Biochemist: The target is a thioesterase domain-containing protein from Alphaproteobacteria, with this sequence: MDMKETLAAEGWRHDPSEGLIAFLGGLWLRDATGMREFGLLPAPHHANRNGTVHGGMLMTFVDRAFGMTARLTSGAARGATINLSHQFVAPLQIGSFATVTPRIVKLTTRMAFVEGTVWAGDAPILQAQGVWRLAARSDPG

The starting binder is this nanobody, numbered sequentially along its chain: QLQLVESGGGLVQAGGSMRLSCAASRNVNLAYMGWHRQAPGKQRELVAKIAGEFEVYADSVKGRFTISRDNTKNTVYLQMNSLKVEDTAVYYCAALSWSDEKRYWGQGTQVTVSS

Co-folded model of the target and the binder:
């Protein structure tokens, strides 16, 4: 069974997305009560010159995961990254599925504070913390 | 399709209290539930929402209104105390489903605060 079939059997679905994320090959999503898990299946085009996953790809993965979590949890129409800090702990290998389940630390009408750790199995890859500006929804629609 | 069924509302004197309830028609994975209001001639505005363990309130209602949620019934409540004439509005229940990423609205319930 290939990796994509294994992921589907475990409840993951591929989100091809749009724009930059689509250009990079999309991401994987798995929903649970009150939370969304995000996955990255690294492909050769994600590699740095050393053959592991580029740090910028990991930062992009986290930015998308945290930003989407902030927007959906808050119900905001739009969100913008104000700050996103990363501490890289270990390299991520091409072909190693990585996951993050972002956690809302604090939520106000205008801001979301989010944190999370990217894991490959039991191995921590990076930890991150960020702040999102939220655009209030005018109604309905 | 998810439907939000509201109850409560009506006429109350200034300084009084009222409790609104809103139930989702199905047990689905909701990112949040909450309340918005629209006074005549004004834009609909957030009153309060609950997302996970976080409660968020508009500044105009902090300390007077309390939102709570019964996750076993996918029901949200809004306890409104120390009501003011300025609180007069149609109050709308709102929820967002994680799975389809759509916001859903109730049909609204009128709250009228008389002096």
């Amino acid at each position: 069974m290939d990796m994509k079939e294994t992921l589907a059997a475990e409840g993951w679905r591929h989100d091809p997305s749009e724009g930059l994320i689509a250009f990079l090959g999309g991401l994987w999503l798995r929903d649970a009560t009150g939370m969304r898990e995000f996955g990255l299946l690294p492909a050769p085009h994600h590699a740095n010159r050393n053959g592991t996953v580029h740090g910028g790809m990991l930062m992009t993965f986290v930015d998308r995961a945290f930003g989407m979590t902030a927007r959906l949890t808050s119900g905001a129409a739009r969100g913008a990254t104000i700050n996103l800090s990363h501490q890289f702990v270990a390299p991520l290998q091409i072909g190693s599925f990585a996951t993050v389940t972002p956690r809302i630390v604090k939520l106000t009408t205008r801001m979301a504070f989010v944190e999370g750790t990217v894991w490959a199995g039991d191995a921590p890859i990076l930890q991150a913390q960020g702040v999102w500006r939220l655009a209030a929804r005018s109604d309905p629609g | 399709q998810l439907q939000l069924v509201e109850s409560g509302g009506g006429l109350v004197q200034a300084g009084g209290s009222m409790r609104l309830s809103c139930a989702a028609s199905r047990n689905v994975n909701l990112a949040y539930m909450g309340w918005h209001r629209q006074a005549p001639g004004k834009q609909r505005e957030l009153v309060a929402k609950i997302a996970g363990e976080f409660e968020v309130y508009a500044d105009s209602v902090k300390g007077r209104f309390t939102i709570s949620r019964d996750n076993t019934k996918n029901t949200v409540y809004l306890q409104m105390n120390s009501l003011k004439v300025e609180d007069t509005a149609v109050y709308y229940c709102a929820a967002l489903s994680w799975s389809d990423e759509k916001r859903y609205w109730g049909q609204g319930t009128q709250v009228t605060v008389s002096s």

What does the site look like?

Structural biologist: It spans a helix around target L72, a strand running from I104 to L107, and neighbouring loops. All structures and outcomes here are computed, so real binding may differ.

Biochemist: With E101I in the binder's CDR3, is binding tightened or loosened?

Structural biologist: Loosened, by the look of the prediction. A carboxylate gives way to a branched hydrocarbon, but neither the start nor this variant can be placed reliably on the target, so contacts offer no explanation.

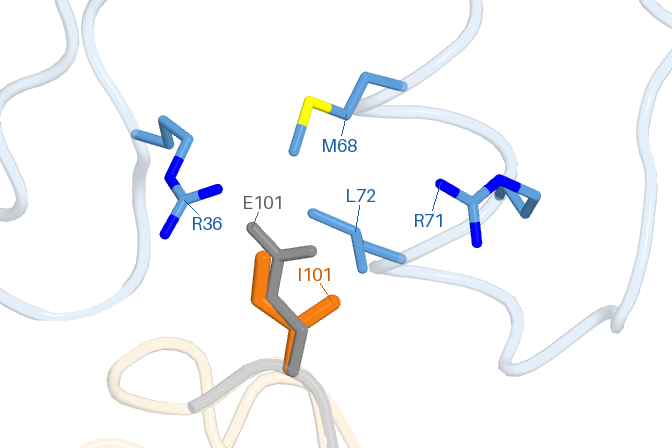
E101I, with the old side chain gray, the new one orange, and target R36, M68, R71 and L72 blue. Only one of the repeated predictions is pictured each time, with dashes for its possible hydrogen bonds; only those that persist from model to model count as bonds in the text.

Biochemist: Is it true that L96D, also in CDR3, would leave binding unaffected?

Structural biologist: No, predicted binding drops. The replacement puts a charge where a nonpolar side chain sits, and the binder's position remains uncertain.

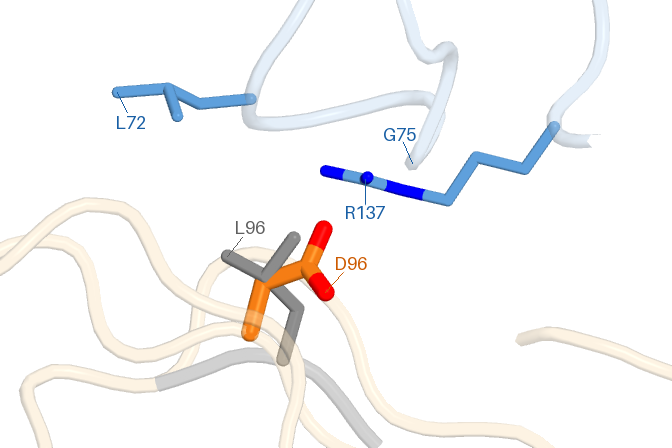
L96D with target L72, G75 and R137.

Biochemist: Suppose someone swaps in E101A. Is that an upgrade?

Structural biologist: No, a predicted downgrade. Alanine removes both the charge and most of the side chain, though there is still no dependable interface to interpret.

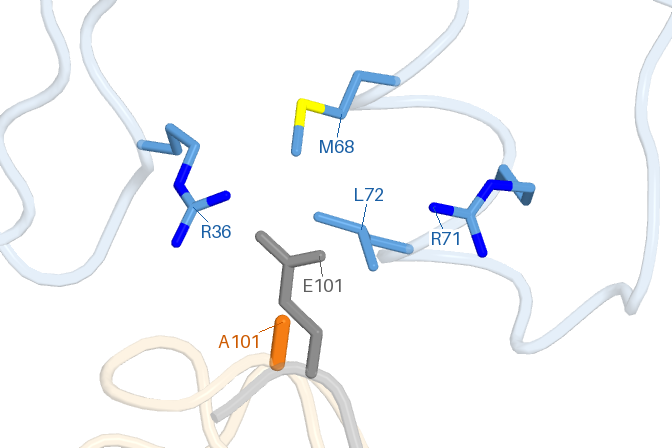
E101A with target R36, M68, R71 and L72.

Biochemist: What is Y32E, in CDR1, likely to do to binding?

Structural biologist: Likely diminish it, as modelled. An aromatic ring becomes an acid, again without a trustworthy placement. The start remains the running best.

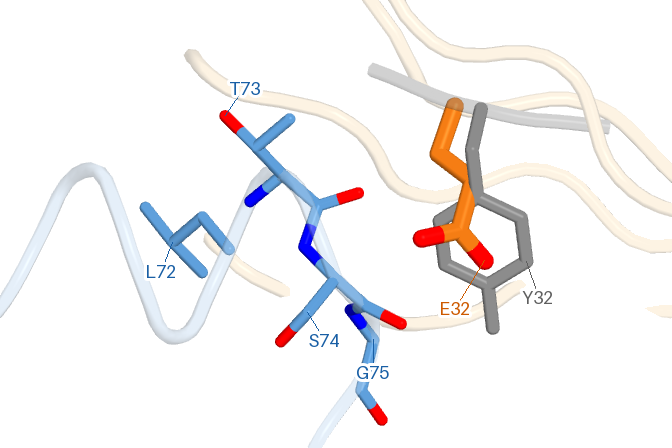
Y32E with target L72, T73, S74 and G75.

Biochemist: L96I: good idea or bad idea for binding?

Structural biologist: Good idea; predicted affinity rises sharply. The binder now settles into a defined position, with I96 against target G75. Isoleucine branches closer to the backbone than leucine, which may steady CDR3 or fit the surface better. This becomes the running best.

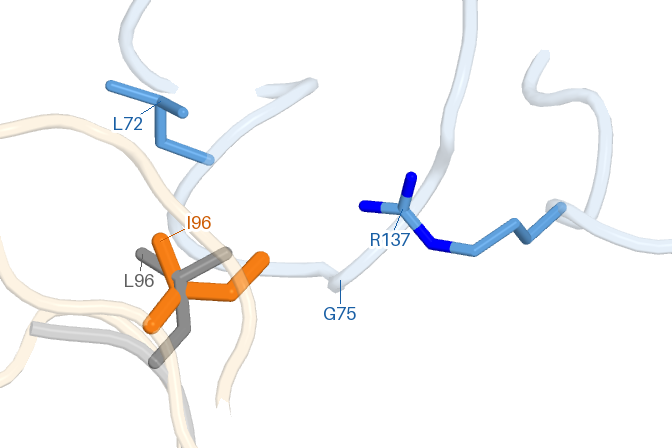
L96I with target L72, G75 and R137.

Biochemist: Characterise the effect of I96N on that design.

Structural biologist: Strongly unfavourable in the prediction. The defined placement disappears, along with the packing on target G75. Asparagine is similar in size but polar, so nonpolar character probably matters alongside shape. I96 stays.

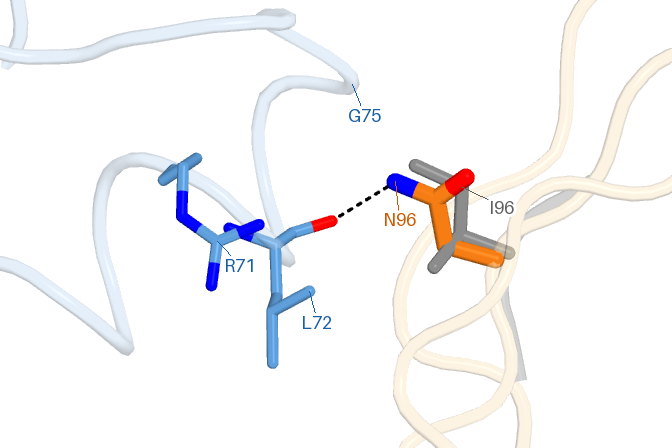
I96N with target R71, L72 and G75.

Biochemist: Does E53W, in CDR2, tighten or loosen binding?

Structural biologist: It is predicted to loosen it. Binder E53 only grazes target R103, whereas tryptophan packs against it. Elsewhere, binder V56 loses target T108, and binder W98 trades target T69 for D31. The bulky ring may gain its contact by shifting the rest of the interface.

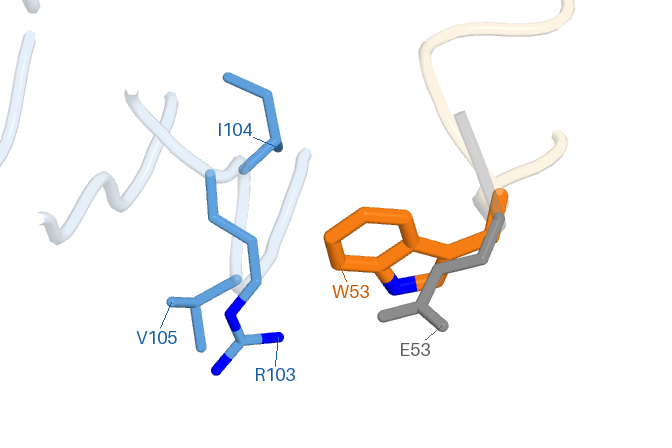
E53W with target R103, I104 and V105.

Biochemist: Would Y32W leave binding unaffected?

Structural biologist: No, modelled binding falls steeply. Tyrosine lies against target T73, S74 and G75 at the helix end; tryptophan keeps only T73 and G75. Binder A31 and W98 also lose target T73, and binder V56 loses target T108. The larger ring seems to fit poorly.

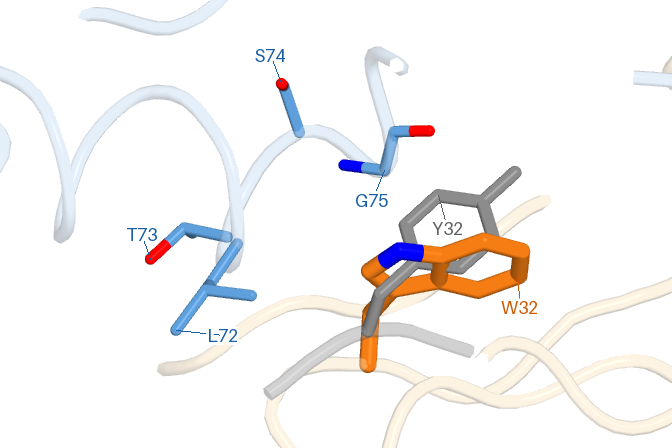
Y32W with target L72, T73, S74 and G75.

Biochemist: Suppose the next trial brings in E101L. An upgrade?

Structural biologist: No, a computed downgrade. Binder E101 forms a salt bridge with target R36 and touches L72. Leucine keeps L72 and adds target M68, but cannot pair with arginine. Binder N29 gains hydrogen bonds to the target backbone at G34 and M35, while binder V56 and W98 lose target T108 and T69, respectively. With isoleucine and alanine also faring worse, the charge probably matters.

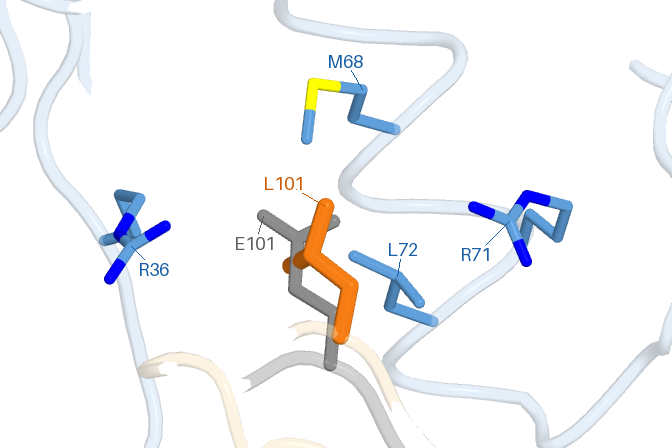
E101L with target R36, M68, R71 and L72.

Biochemist: What is R103F, in the binder's CDR3, likely to do?

Structural biologist: Likely enhance binding, the prediction says. The arginine hydrogen-bonds to the backbone of target G75, but lies against target R137, another positive charge. Phenylalanine gives up the bond and packs on both, plausibly relieving repulsion. Binder R44 gains target P140, binder I96 gains target L72, and binder W98 exchanges target T69 for D31. R103F joins L96I in the running best.

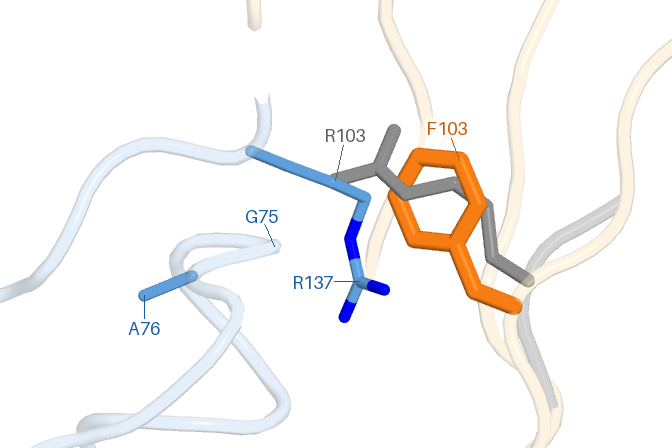
R103F with target G75, A76 and R137.

Biochemist: And A31N in CDR1: good idea or bad?

Structural biologist: Bad idea; expected binding drops. Alanine sits against target L72 and T73, while asparagine merely brushes target G34 and T73. Binder Y32 loses T73 too. A small methyl group seems to suit this close approach to the helix better than an amide.

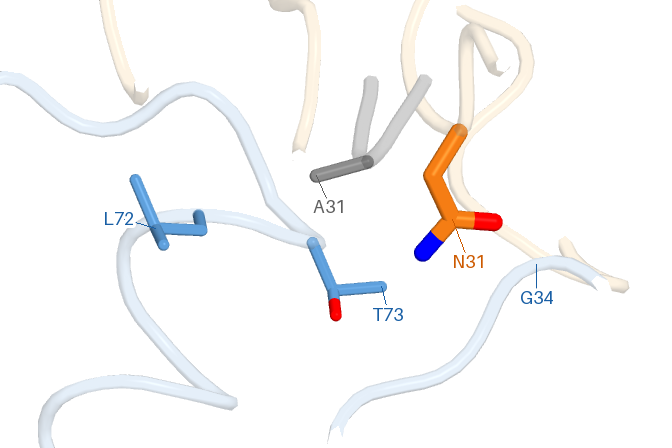
A31N with target G34, L72 and T73.

Biochemist: How would you characterise Y32R?

Structural biologist: Very unfavourable: predicted binding suffers badly. The ring covering target T73 to G75 becomes a flexible, charged chain, and the binder no longer docks convincingly. Taken with glutamate and tryptophan, this suggests a preference for an uncharged ring of tyrosine's size.

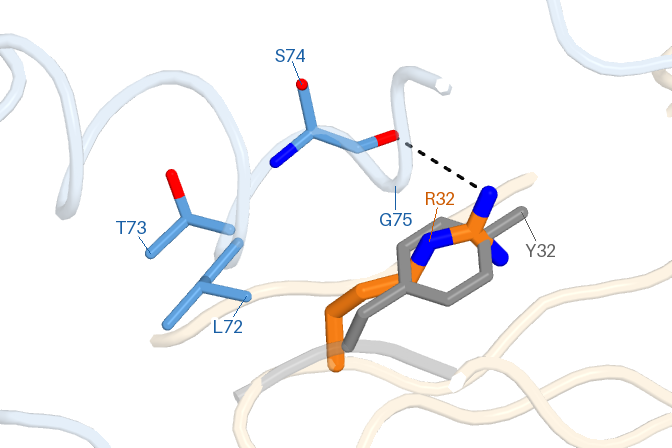
Y32R with target L72, T73, S74 and G75.

Biochemist: With F54H in CDR2, is binding tightened or loosened?

Structural biologist: Tightened, as modelled. Phenylalanine rests along the target strand from I104 to L107. Histidine lets go of K106, keeps the other three, and hydrogen-bonds to the I104 backbone. That bond may outweigh the lost packing, including binder A31's on target T73. The running best now carries F54H too.

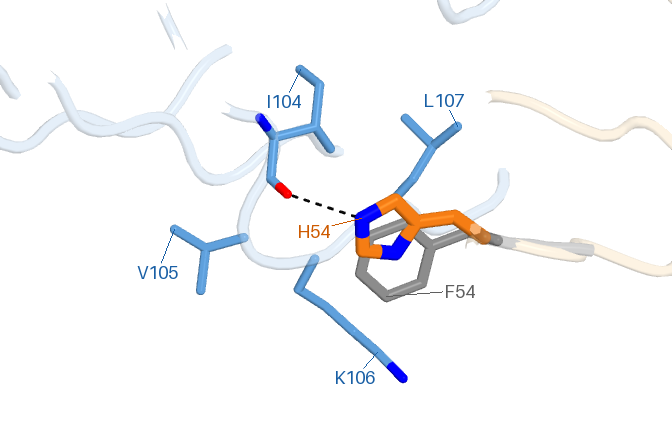
F54H with target I104, V105, K106 and L107.

Biochemist: Is it true that I96E would make no difference to binding?

Structural biologist: No, it is expected to weaken it. Isoleucine contacts target L72 and G75; glutamate keeps L72 and forms a salt bridge with target R71, but leaves G75. Binder L46 gains target T109, while binder W98 and W105 lose target D31 and D139, respectively. The charge pair apparently cannot repay the disturbed fit.

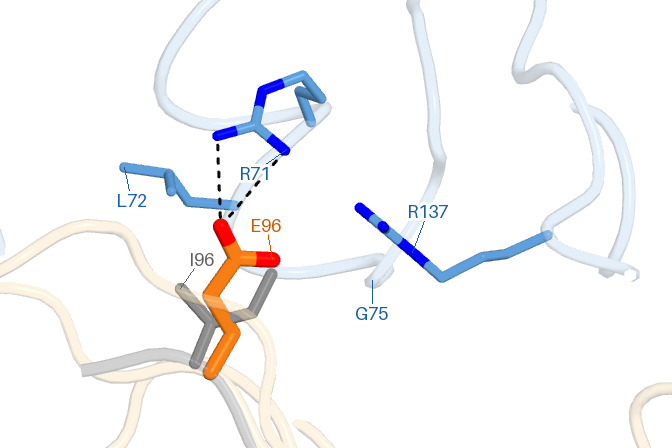
I96E with target R71, L72, G75 and R137.

Biochemist: Suppose W98D goes into CDR3. Would that be an upgrade?

Structural biologist: No, a large predicted downgrade. Tryptophan spans target D31, M35, R36, L72 and T73, and its backbone hydrogen-bonds to R36. With the small, charged aspartate, no reliable arrangement emerges. The broad ring probably anchors the binder between loop and helix.

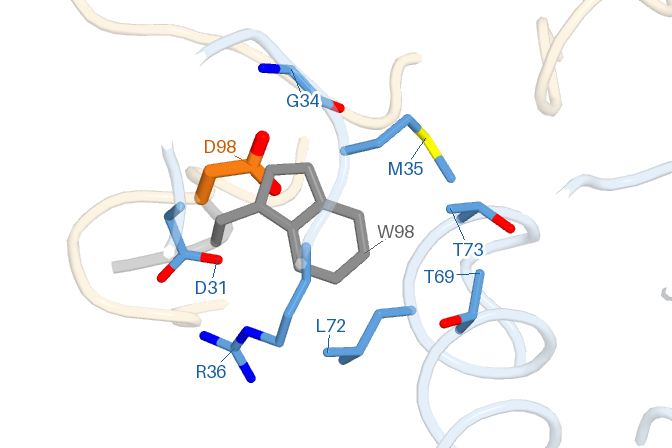
W98D, laid onto the earlier design's pose, with target D31, G34, M35, R36, T69, L72 and T73.

Biochemist: What is F103D likely to do to binding?

Structural biologist: Diminish it greatly, by the prediction. Aspartate stays against target R137 and adds a salt bridge to it, but loses phenylalanine's contact with target G75. Binder I96 also loses target L72, and binder W98 loses target D31. Covering this surface seems to count for more than complementing its charge.

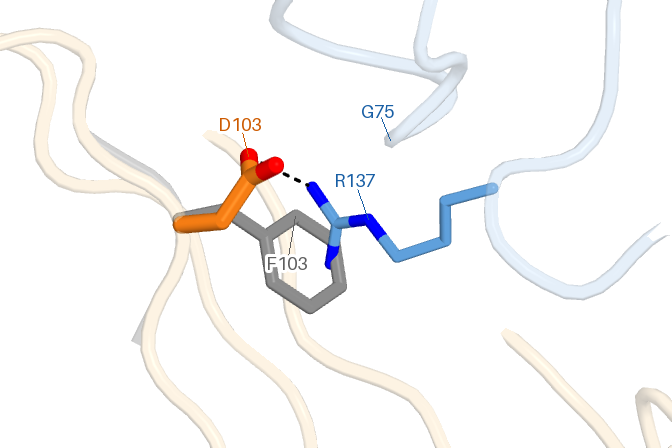
F103D with target G75 and R137.

Biochemist: N29H in CDR1: good idea or bad?

Structural biologist: Neither, really; computed binding holds about steady. Asparagine hydrogen-bonds to the backbone of target A32. Histidine bonds to that of target D31 instead and packs against target A32 and G34, apparently an even exchange. The running best keeps N29.

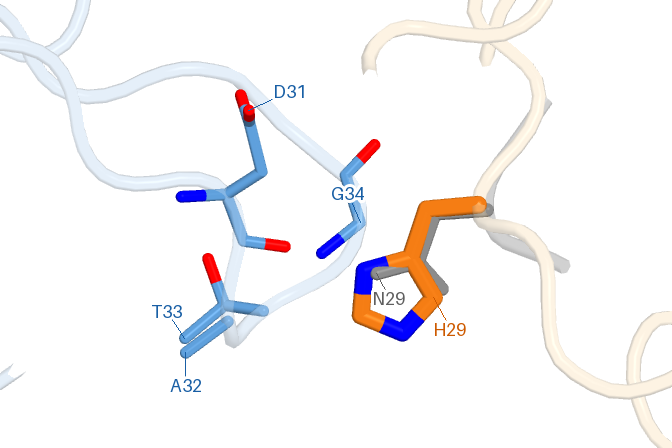
N29H with target D31, A32, T33 and G34.

Biochemist: Which design comes out best overall?

Structural biologist: F54H+L96I+R103F, with a confidently modelled interface and far better predicted binding than the start. Its sequence is: QLQLVESGGGLVQAGGSMRLSCAASRNVNLAYMGWHRQAPGKQRELVAKIAGEHEVYADSVKGRFTISRDNTKNTVYLQMNSLKVEDTAVYYCAAISWSDEKFYWGQGTQVTVSS

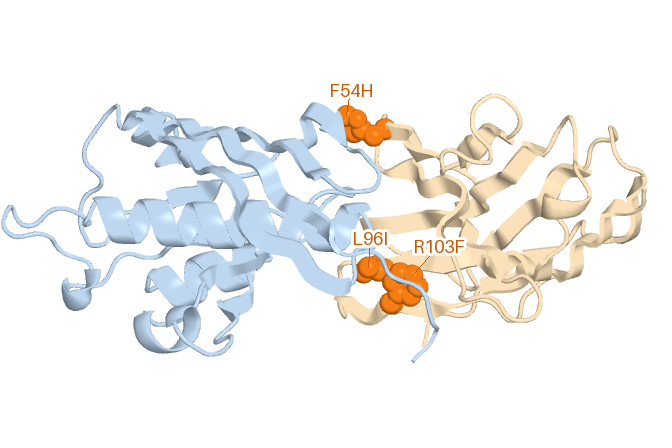
The whole final complex, target pale blue and binder pale orange, with the side chains of F54H+L96I+R103F as orange spheres.

Biochemist: So what does this target want from a binder?

Structural biologist: The predictions favour close, uncharged packing around target L72 to G75, supplied by a small binder A31, aromatic Y32, branched I96 and broad W98, which also reaches the adjacent loop. Around that core, they favour an acid at binder 101 for target R36, a neutral ring at binder 103 against target R137, and histidine at binder 54 to pack on the target strand and bond to its backbone. Binder 29 accepts asparagine or histidine.

On the binder, they disfavour extra bulk at 31, 32 or 53, charge at 32 or 103, leucine or polar side chains at 96, a small acid at 98, and nonpolar replacements at 101. In these predictions, a new salt bridge at 96 or 103 does not make up for the packing lost with it.